The target is a response regulator transcription factor from Bacillota.

Target sequence: MKKILIIEDNKEIALQIKKYLNKNNYTVEIASSFYEASYKINVDIDCVLLDINLPDKDGQYLIEKLKDKDIRVIVTTVKNDEDFIVKSLDQGPDDYLTKPFSLAILRARIDAVLRTIPLNQDKTIIYKDIKIDLNNSKVYFKGREIELTALEYEILVLFIKNPHRVYTRG

Starting minibinder sequence: SREEREYMLRRLQGPGLPAFEGAVLRLMQKATRAEARELYRAFHDDMRRQFGFDPAVIASFRRLRRQTRRHFQ

Predicted structure:
């Protein structure tokens, strides 16, 4: 499950975003200041939603640290602030999102930037002669692609993803 | 964990087991008779290990076995 850190000083907005993203299969933490964010940034965060207007320090100074850790960064900003951020950084954020924004648009932008994370060993499940490409939702049997309904895919992945678990009634 | 076990059991109830059976049958439709036998055995053994003698799971594999025999008939 992908992990999101929201860096936003408006706690009501941050909580609203957290509740929405949790329903959409993300793990979400919140930091309401620059200093709190500095404690919470770590290598297991996949994407940061960064409001540069923080109460204690300009949030743009987190962008290089985040990019150095290969963390995807979406800056949430008000109109016309984008140019100032780009001018001051060797690496800019992965995307900008102008306030106000809908939660659906936010999720679509998060999904898009996360698709740029390099595909590696964690995105393929192998079970006997079955190979599952989680990024493209494709299933192969001995190299032959198998078409499944969405529900069939979900249940097959659920079963195969945890083959060593014991689900007994007693 | 316990939460994952409970979630998986709930997803298998209702349309979950028919959906699992459908997925397995679609895999078998791309398989030879020998490959289908191996796949059935593998899923059967793993489901028995995961769910034991749960009556719904046992019934599901009996339905799957019948459907597999019809397909290769």
């Amino acid at each position: 499950m992908k992990k999101i850190l929201i860096i936003e000083d408006n706690k009501e907005i941050a909580l609203q975003i957290k509740k929405y993203l949790n329903k959409n299969n993300y793990t979400v933490e919140i930091a309401s200041s620059f200093y709190e964010a500095s404690y919470k940034i770590n290598v297991d965060i996949d994407c940061v939603l960064l409001d540069i207007n923080l109460p204690d320090k300009d949030g743009q100074y987190l962008i290089e640290k985040l990019k150095d850790k290969d963390i995807r960064v979406i800056v949430t900003t008000v109109k016309n602030d984008e140019d100032f951020i780009v001018k001051s950084l060797d690496q800019g954020p992965d995307d900008y999102l102008t306030k106000p924004f809908s939660l659906a648009i936010l999720r679509a932008r998060i999904d898009a930037v996360l698709r740029t994370i390099p595909l590696n060993q964690d995105k393929t499940i192998i079970y006997k002669d079955i190979k599952i490409d989680l990024n493209n939702s494709k299933v192969y049997f001995k190299g032959r692609e198998i078409e499944l309904t969405a529900l069939e895919y979900e249940i097959l992945v659920l079963f195969i993803k945890n083959p060593h678990r014991v689900y007994t009634r007693g | 964990s316990r939460e994952e076990r409970e979630y998986m059991l709930r997803r298998l109830q209702g349309p979950g087991l028919p959906a699992f059976e459908g997925a397995v049958l679609r895999l078998m439709q791309k398989a030879t008779r020998a490959e289908a036998r191996e796949l059935y055995r593998a899923f059967h053994d793993d489901m028995r290990r995961q769910f034991g003698f749960d009556p719904a799971v046992i019934a599901s594999f009996r339905r799957l076995r019948r459907q597999t025999r019809r397909h290769f008939q």

All structures and effects described here are a model's predictions, not measurements, and real binding may differ.

What do R5F and E35R do to the starting binder?

Predicted binding is reduced. In the parent sequence, binder Arg5 rests on target Tyr167, and binder Glu35 forms salt bridges with target Lys142 and Arg144. The mutant cannot be placed reliably. Reversing a charge beside two basic residues is a plausible cause, but the mutations are not separated here.

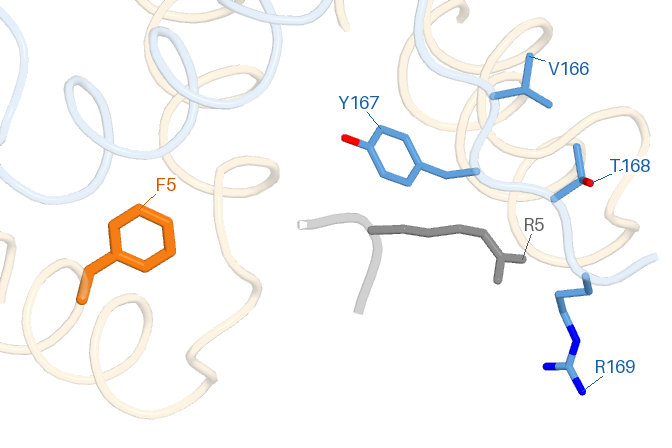
R5F near target Tyr167 and Thr168, with the old side chain gray, the new one orange and target residues blue. Only one of the repeated predictions is pictured each time, with dashes for its possible hydrogen bonds; only those that persist from model to model count as bonds in the text.

How does L27I fare?

It is predicted to be helpful and enters the parent sequence. On binder helix 2, Leu27 touches target Ile130 and Ile146. Isoleucine keeps both and adds target Phe141, so its branching may suit this hydrophobic patch better, even though binder Glu35 loses its salt bridge to target Arg144.

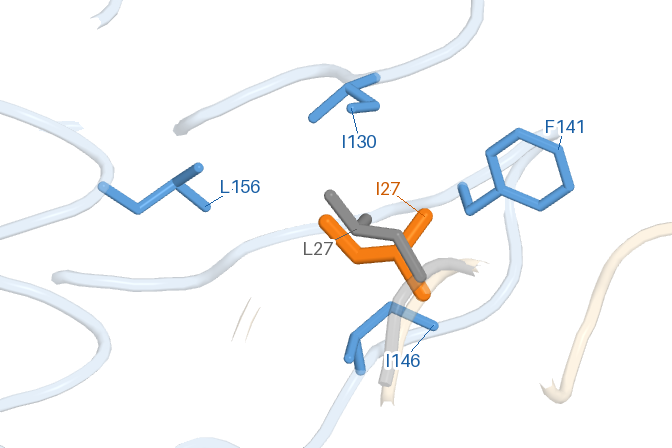
L27I among target Ile130, Phe141, Ile146 and Leu156.

What about E35R alone?

It is predicted to be highly deleterious. Glu35, on binder helix 3, lies against target Phe141 and pairs with Lys142. With arginine, no dependable binding mode emerges, probably because attraction to that lysine becomes repulsion.

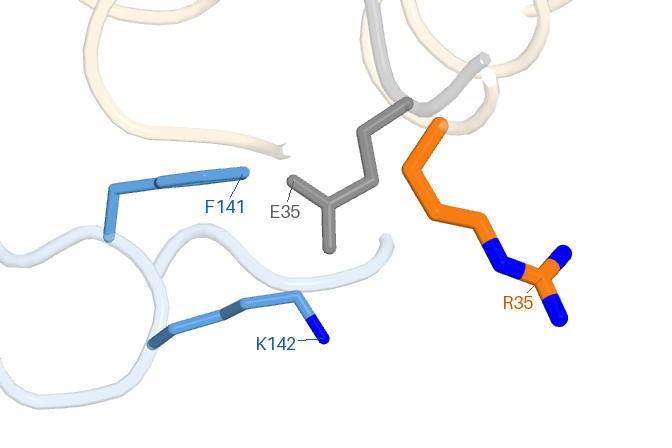
E35R beside target Phe141 and Lys142.

What happens with Y7G, L12M and A19R?

This mutant is predicted to bind worse. Binder position 7 has no stable contact either way, Met12 reaches target Phe159, and binder Arg19 keeps alanine's contacts with target Leu151 and Glu152. However, the binder moves, and its Pro15 and Ala23 leave those two residues. Arginine may crowd the site, or glycine may loosen helix 1.

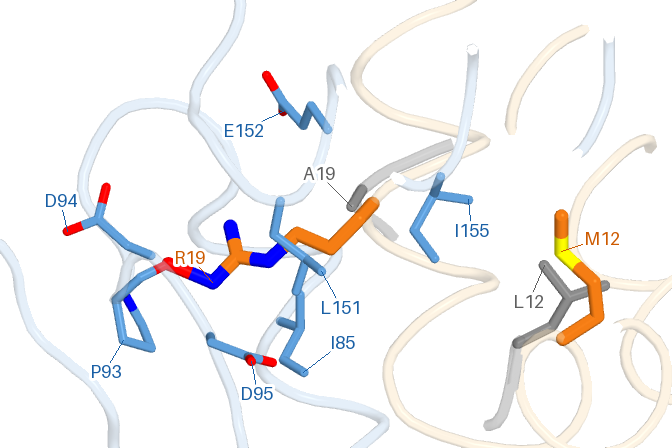
A19R and L12M, with target residues including Leu151, Glu152 and Ile155.

Do R5F, Y7K and F43M make a difference?

Predicted binding is essentially unchanged, and the parent sequence stays. Binder positions 5 and 7 hardly engage the target before or after. Binder Phe43 sits among target Tyr127, Ile130, Leu156, Phe159 and Ile160, whereas methionine keeps only Tyr127, adding a backbone hydrogen bond to it. The contacts do not explain why so much lost packing is tolerated.

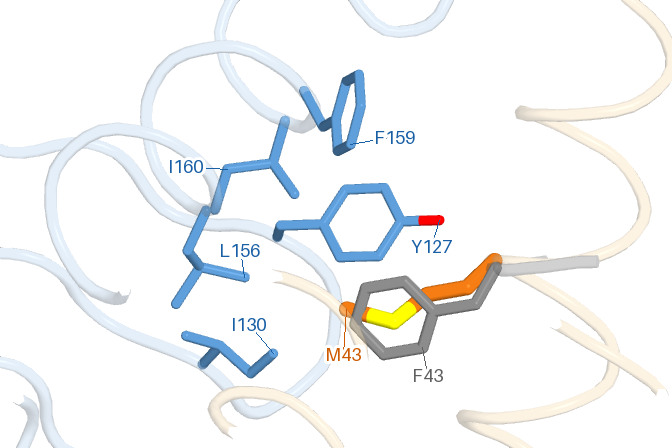
F43M with target Tyr127, Ile130, Leu156, Phe159 and Ile160.

What is the effect of L12Y?

It is predicted to be harmful. Leu12, on binder helix 1, only grazes target Ile155, while tyrosine lies against Ile155, Leu158, Phe159 and Tyr167. Yet the binder shifts: its Met8 and Arg11 leave target Leu158, and Arg11 loses its salt bridge to target Glu154. The large ring seems to gain contacts at its neighbours' expense.

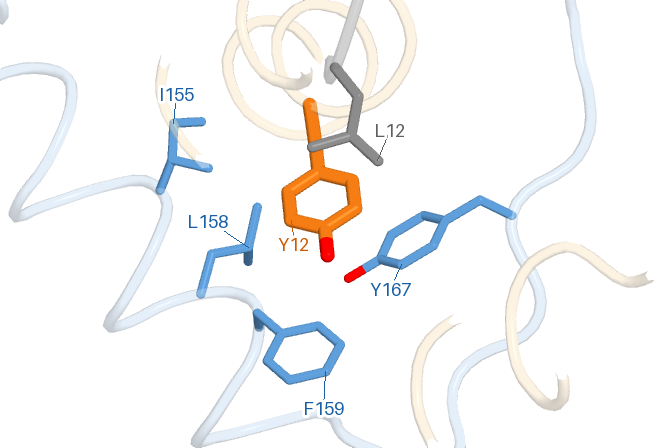
L12Y with target Ile155, Leu158, Phe159 and Tyr167.

How does the binder respond to E4A and D45R?

Predicted binding is improved, and both mutations are carried forward. Binder Glu4 gives up a salt bridge with target Arg165, leaving an alanine that just brushes target Tyr35, Tyr39 and Tyr167. Binder Asp45 has no lasting contact, and arginine there brings a like charge near target Lys128. Neither change in contacts accounts for the gain.

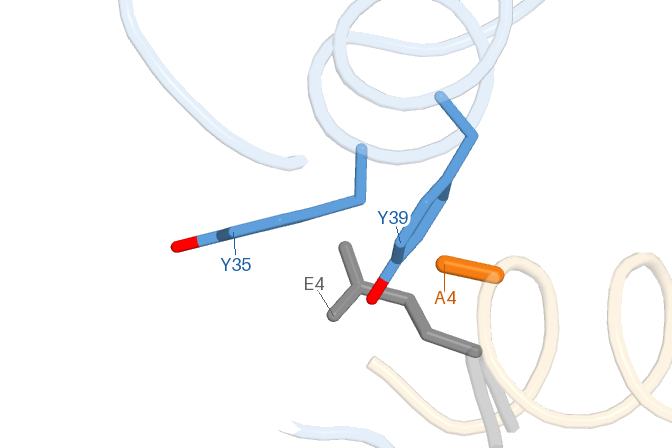
E4A near target Tyr35 and Tyr39.

Where do E3D, D46N and F51Y lead?

Together they are predicted to be deleterious. Binder position 3 stays out of the interface. Binder Asp46 packs against and hydrogen-bonds to target Tyr127, but asparagine bonds to the backbone of target Phe159 instead. As the binder shifts, its ring at 51 moves from target Tyr167 to Phe159. Losing the Tyr127 anchor may contribute.

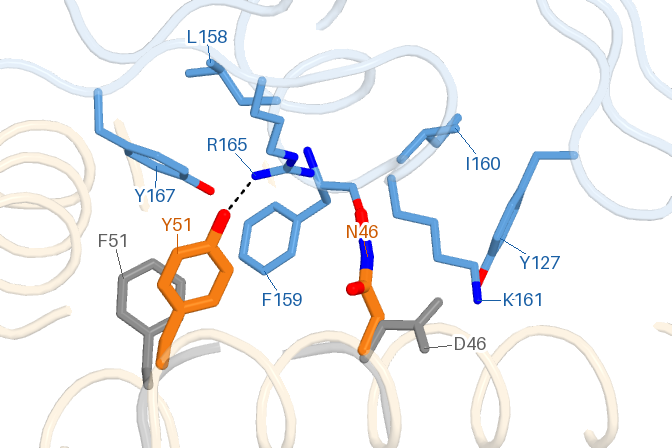
D46N and F51Y, with target residues including Tyr127, Phe159 and Tyr167.

What comes of A31F, L39K and A42S?

The mutant is predicted to bind far worse, with no convincing placement. In the parent sequence, loop residue Ala31 touches target Phe141, binder Leu39 meets target Lys128 and Ile130, and binder Ala42 meets target Tyr127 and Lys128. The new lysine could be repelled by Lys128, and phenylalanine may not fit where alanine does.

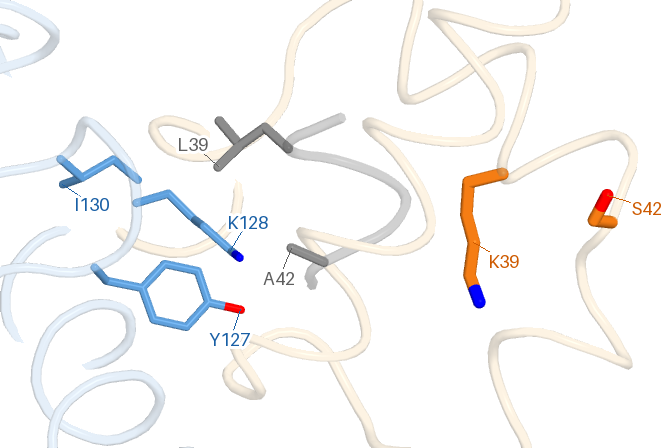
L39K and A42S beside target Tyr127, Lys128 and Ile130.

And R11Y, A19M and M47Q?

Predicted binding is sharply reduced, and the complex becomes uncertain. Binder Arg11 can no longer supply its salt bridge to target Glu154, Ala19 grows bulkier against target Leu151 and Glu152, and binder Met47 turns polar beside target Phe159. Any of these could be responsible.

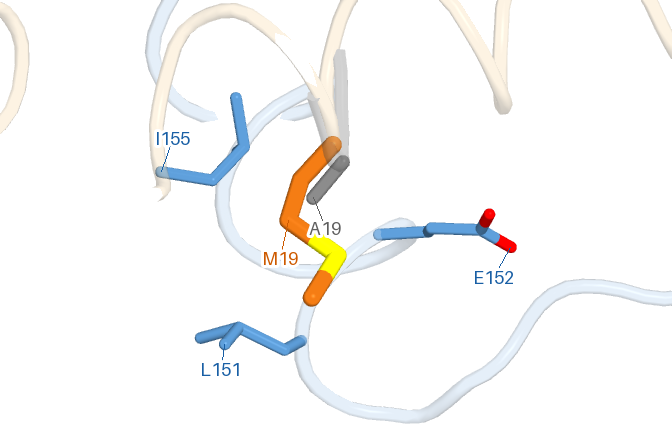
A19M with target Leu151, Glu152 and Ile155.

Does E21R change anything?

It is predicted to be neutral and is not adopted here. Neither side chain at this helix 2 position holds a target contact, which may explain the tolerance. Elsewhere, binder Gln50 and Phe51 lose some interactions at no evident cost.

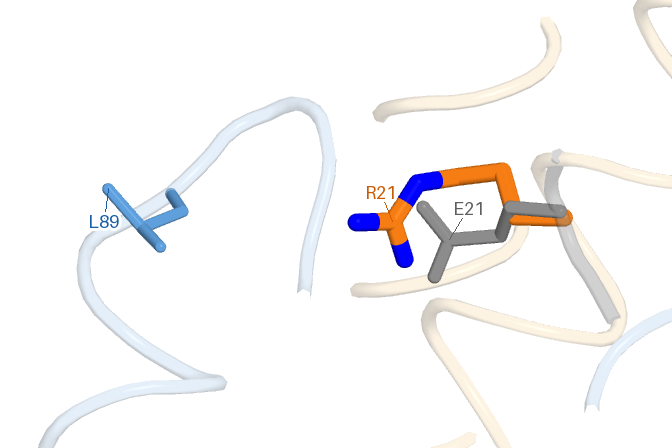
E21R with target Leu89.

What does L39D do?

It is predicted to be very harmful. Binder Leu39 packs against target Lys128 and Ile130, and the aspartate mutant has no reliable placement. Although an acid might pair with that lysine, this spot appears to need nonpolar bulk, and nearby target Asp129 could repel it.

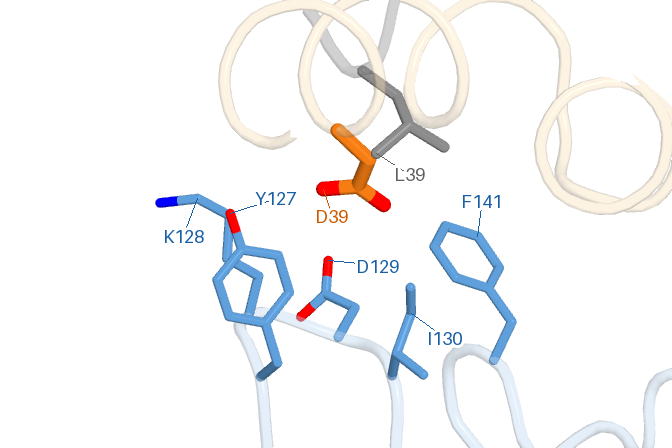
L39D among target Tyr127, Lys128, Asp129, Ile130 and Phe141.

How do A4E and D46E compare with the parent sequence?

The mutant is predicted to bind worse. In a shifted arrangement, binder Glu4 pairs with target Arg109 but also approaches the like-charged Glu154. Binder Glu46 rests on target Phe159 and lacks aspartate's hydrogen bond to target Tyr127. Side-chain length may matter at 46, though its effect is not isolated.

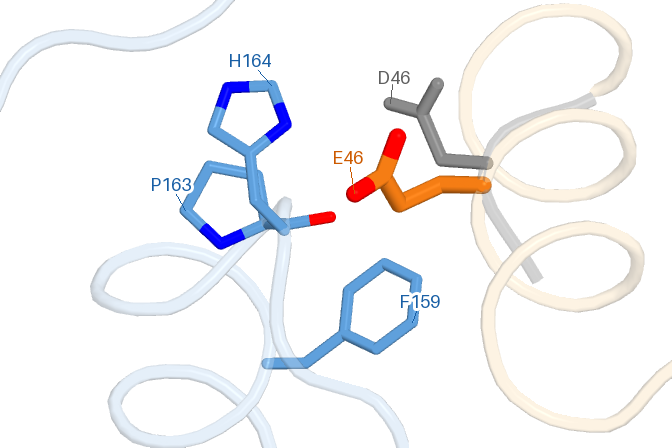
D46E near target Phe159, Pro163 and His164.

What follows from R26W and Q50Y?

The pair is predicted to be strongly deleterious, leaving no trustworthy complex. Binder Arg26 forms a salt bridge with target Glu152, and binder Gln50 hydrogen-bonds to the target backbone at Asn162 and Pro163. Bulky aromatic rings probably cannot reproduce these polar links.

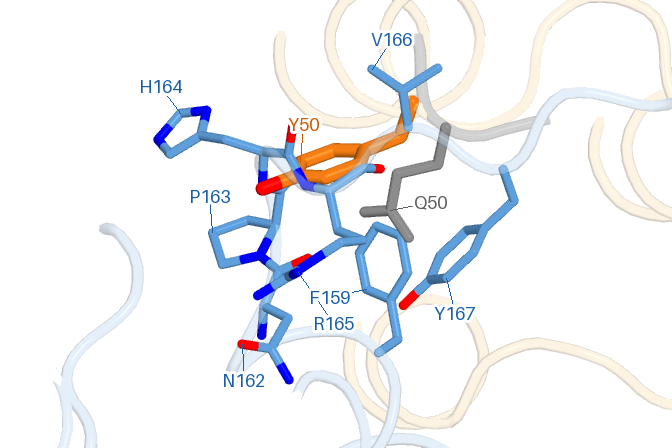
Q50Y with target residues including Phe159, Asn162, Pro163 and Tyr167.

What about E21R, F51V and I58E together?

Predicted binding is greatly improved, and this mutant becomes the parent sequence. Binder Phe51 leans on target Tyr167, whereas valine makes no stable contact, and binder positions 21 and 58 have none before or after. The binder repositions, and its Arg5 and Met8 also leave Tyr167. These losses do not explain the gain. E21R alone is predicted to be harmless, which points to the other two mutations or to the combination.

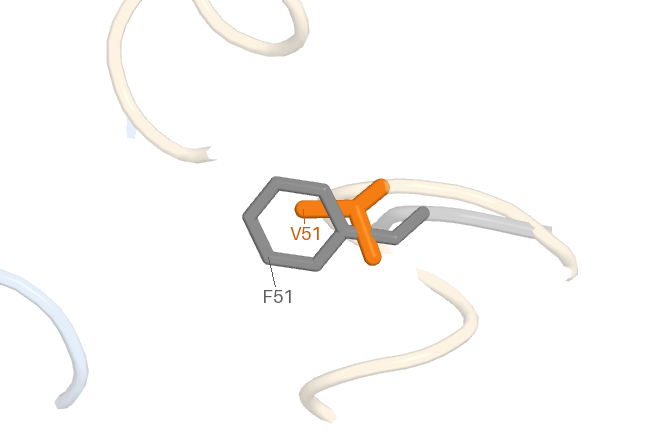
F51V, with no target residue near enough to be drawn.

How do A4F and Q13P fare?

They are predicted to be harmful. Unlike alanine, binder Phe4 reaches target Leu158 and Phe159, while Pro13, in a binder loop, newly grazes target Asp83. The binder shifts, its Met8 loses Leu158 and Phe159, and its Arg11 loses the salt bridge to target Glu154. As with L12Y, a new ring on helix 1 may displace useful contacts.

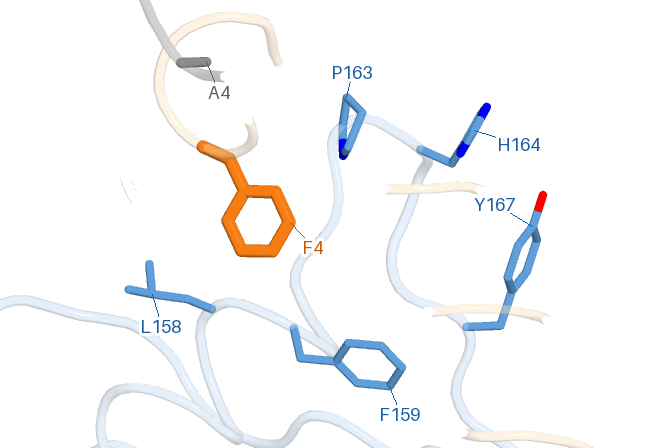
A4F with target residues including Leu158, Phe159 and Tyr167.

What is the result of A19E, K30M and L39I?

Predicted binding is greatly reduced. Binder Glu19 gains a hydrogen bond to target Thr149 but puts a negative charge beside target Glu152. Binder Met30 retains lysine's backbone hydrogen bond to target Arg144, while binder Ile39 keeps target Phe141 and loses Lys128. Repulsion at 19 is plausible, though all three may contribute.

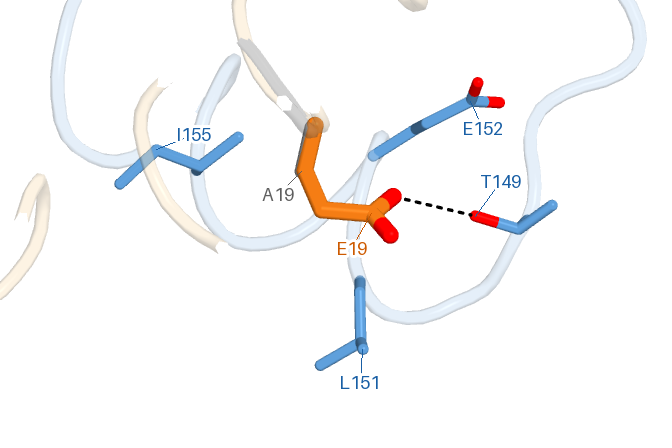
A19E beside target Thr149, Leu151, Glu152 and Ile155.

Which design ranks highest overall?

It carries E4A, E21R, L27I, D45R, F51V and I58E, and is predicted to bind far better than the start, with a confidently modelled interface.

Final sequence: SREAREYMLRRLQGPGLPAFRGAVLRIMQKATRAEARELYRAFHRDMRRQVGFDPAVEASFRRLRRQTRRHFQ

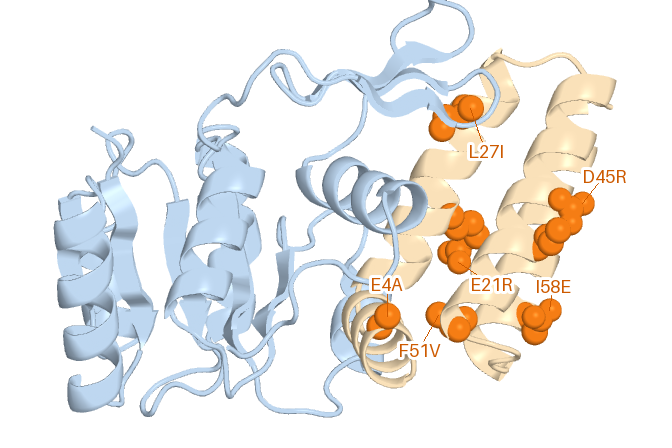
The final complex, with the target pale blue, the binder pale orange and side chains that differ from the start as orange spheres.

What does this target want from a binder?

The predictions favor hydrophobic cover for two patches. Binder Met8, Phe20, Phe43 and Met47 meet the target helix around Phe159, although a mutant containing F43M is tolerated. Binder Ile27, Ala31 and Leu39 gather around target Phe141, with isoleucine preferred to leucine at 27.

Around these patches, the favored design pairs binder Arg11, Arg26 and Glu35 with target Glu154, Glu152 and Lys142, respectively. Binder Asp46 hydrogen-bonds to target Tyr127, and binder Gln50 to the target backbone.

The predictions argue most directly against arginine at binder position 35, aspartate at 39 and tyrosine at 12. Less certainly, combined mutations suggest keeping alanine at 4 and 19 and aspartate at 46, and retaining Arg21, Val51 and Glu58 as a set. Extra contacts are not favored when they displace the binder's Met8 and Arg11.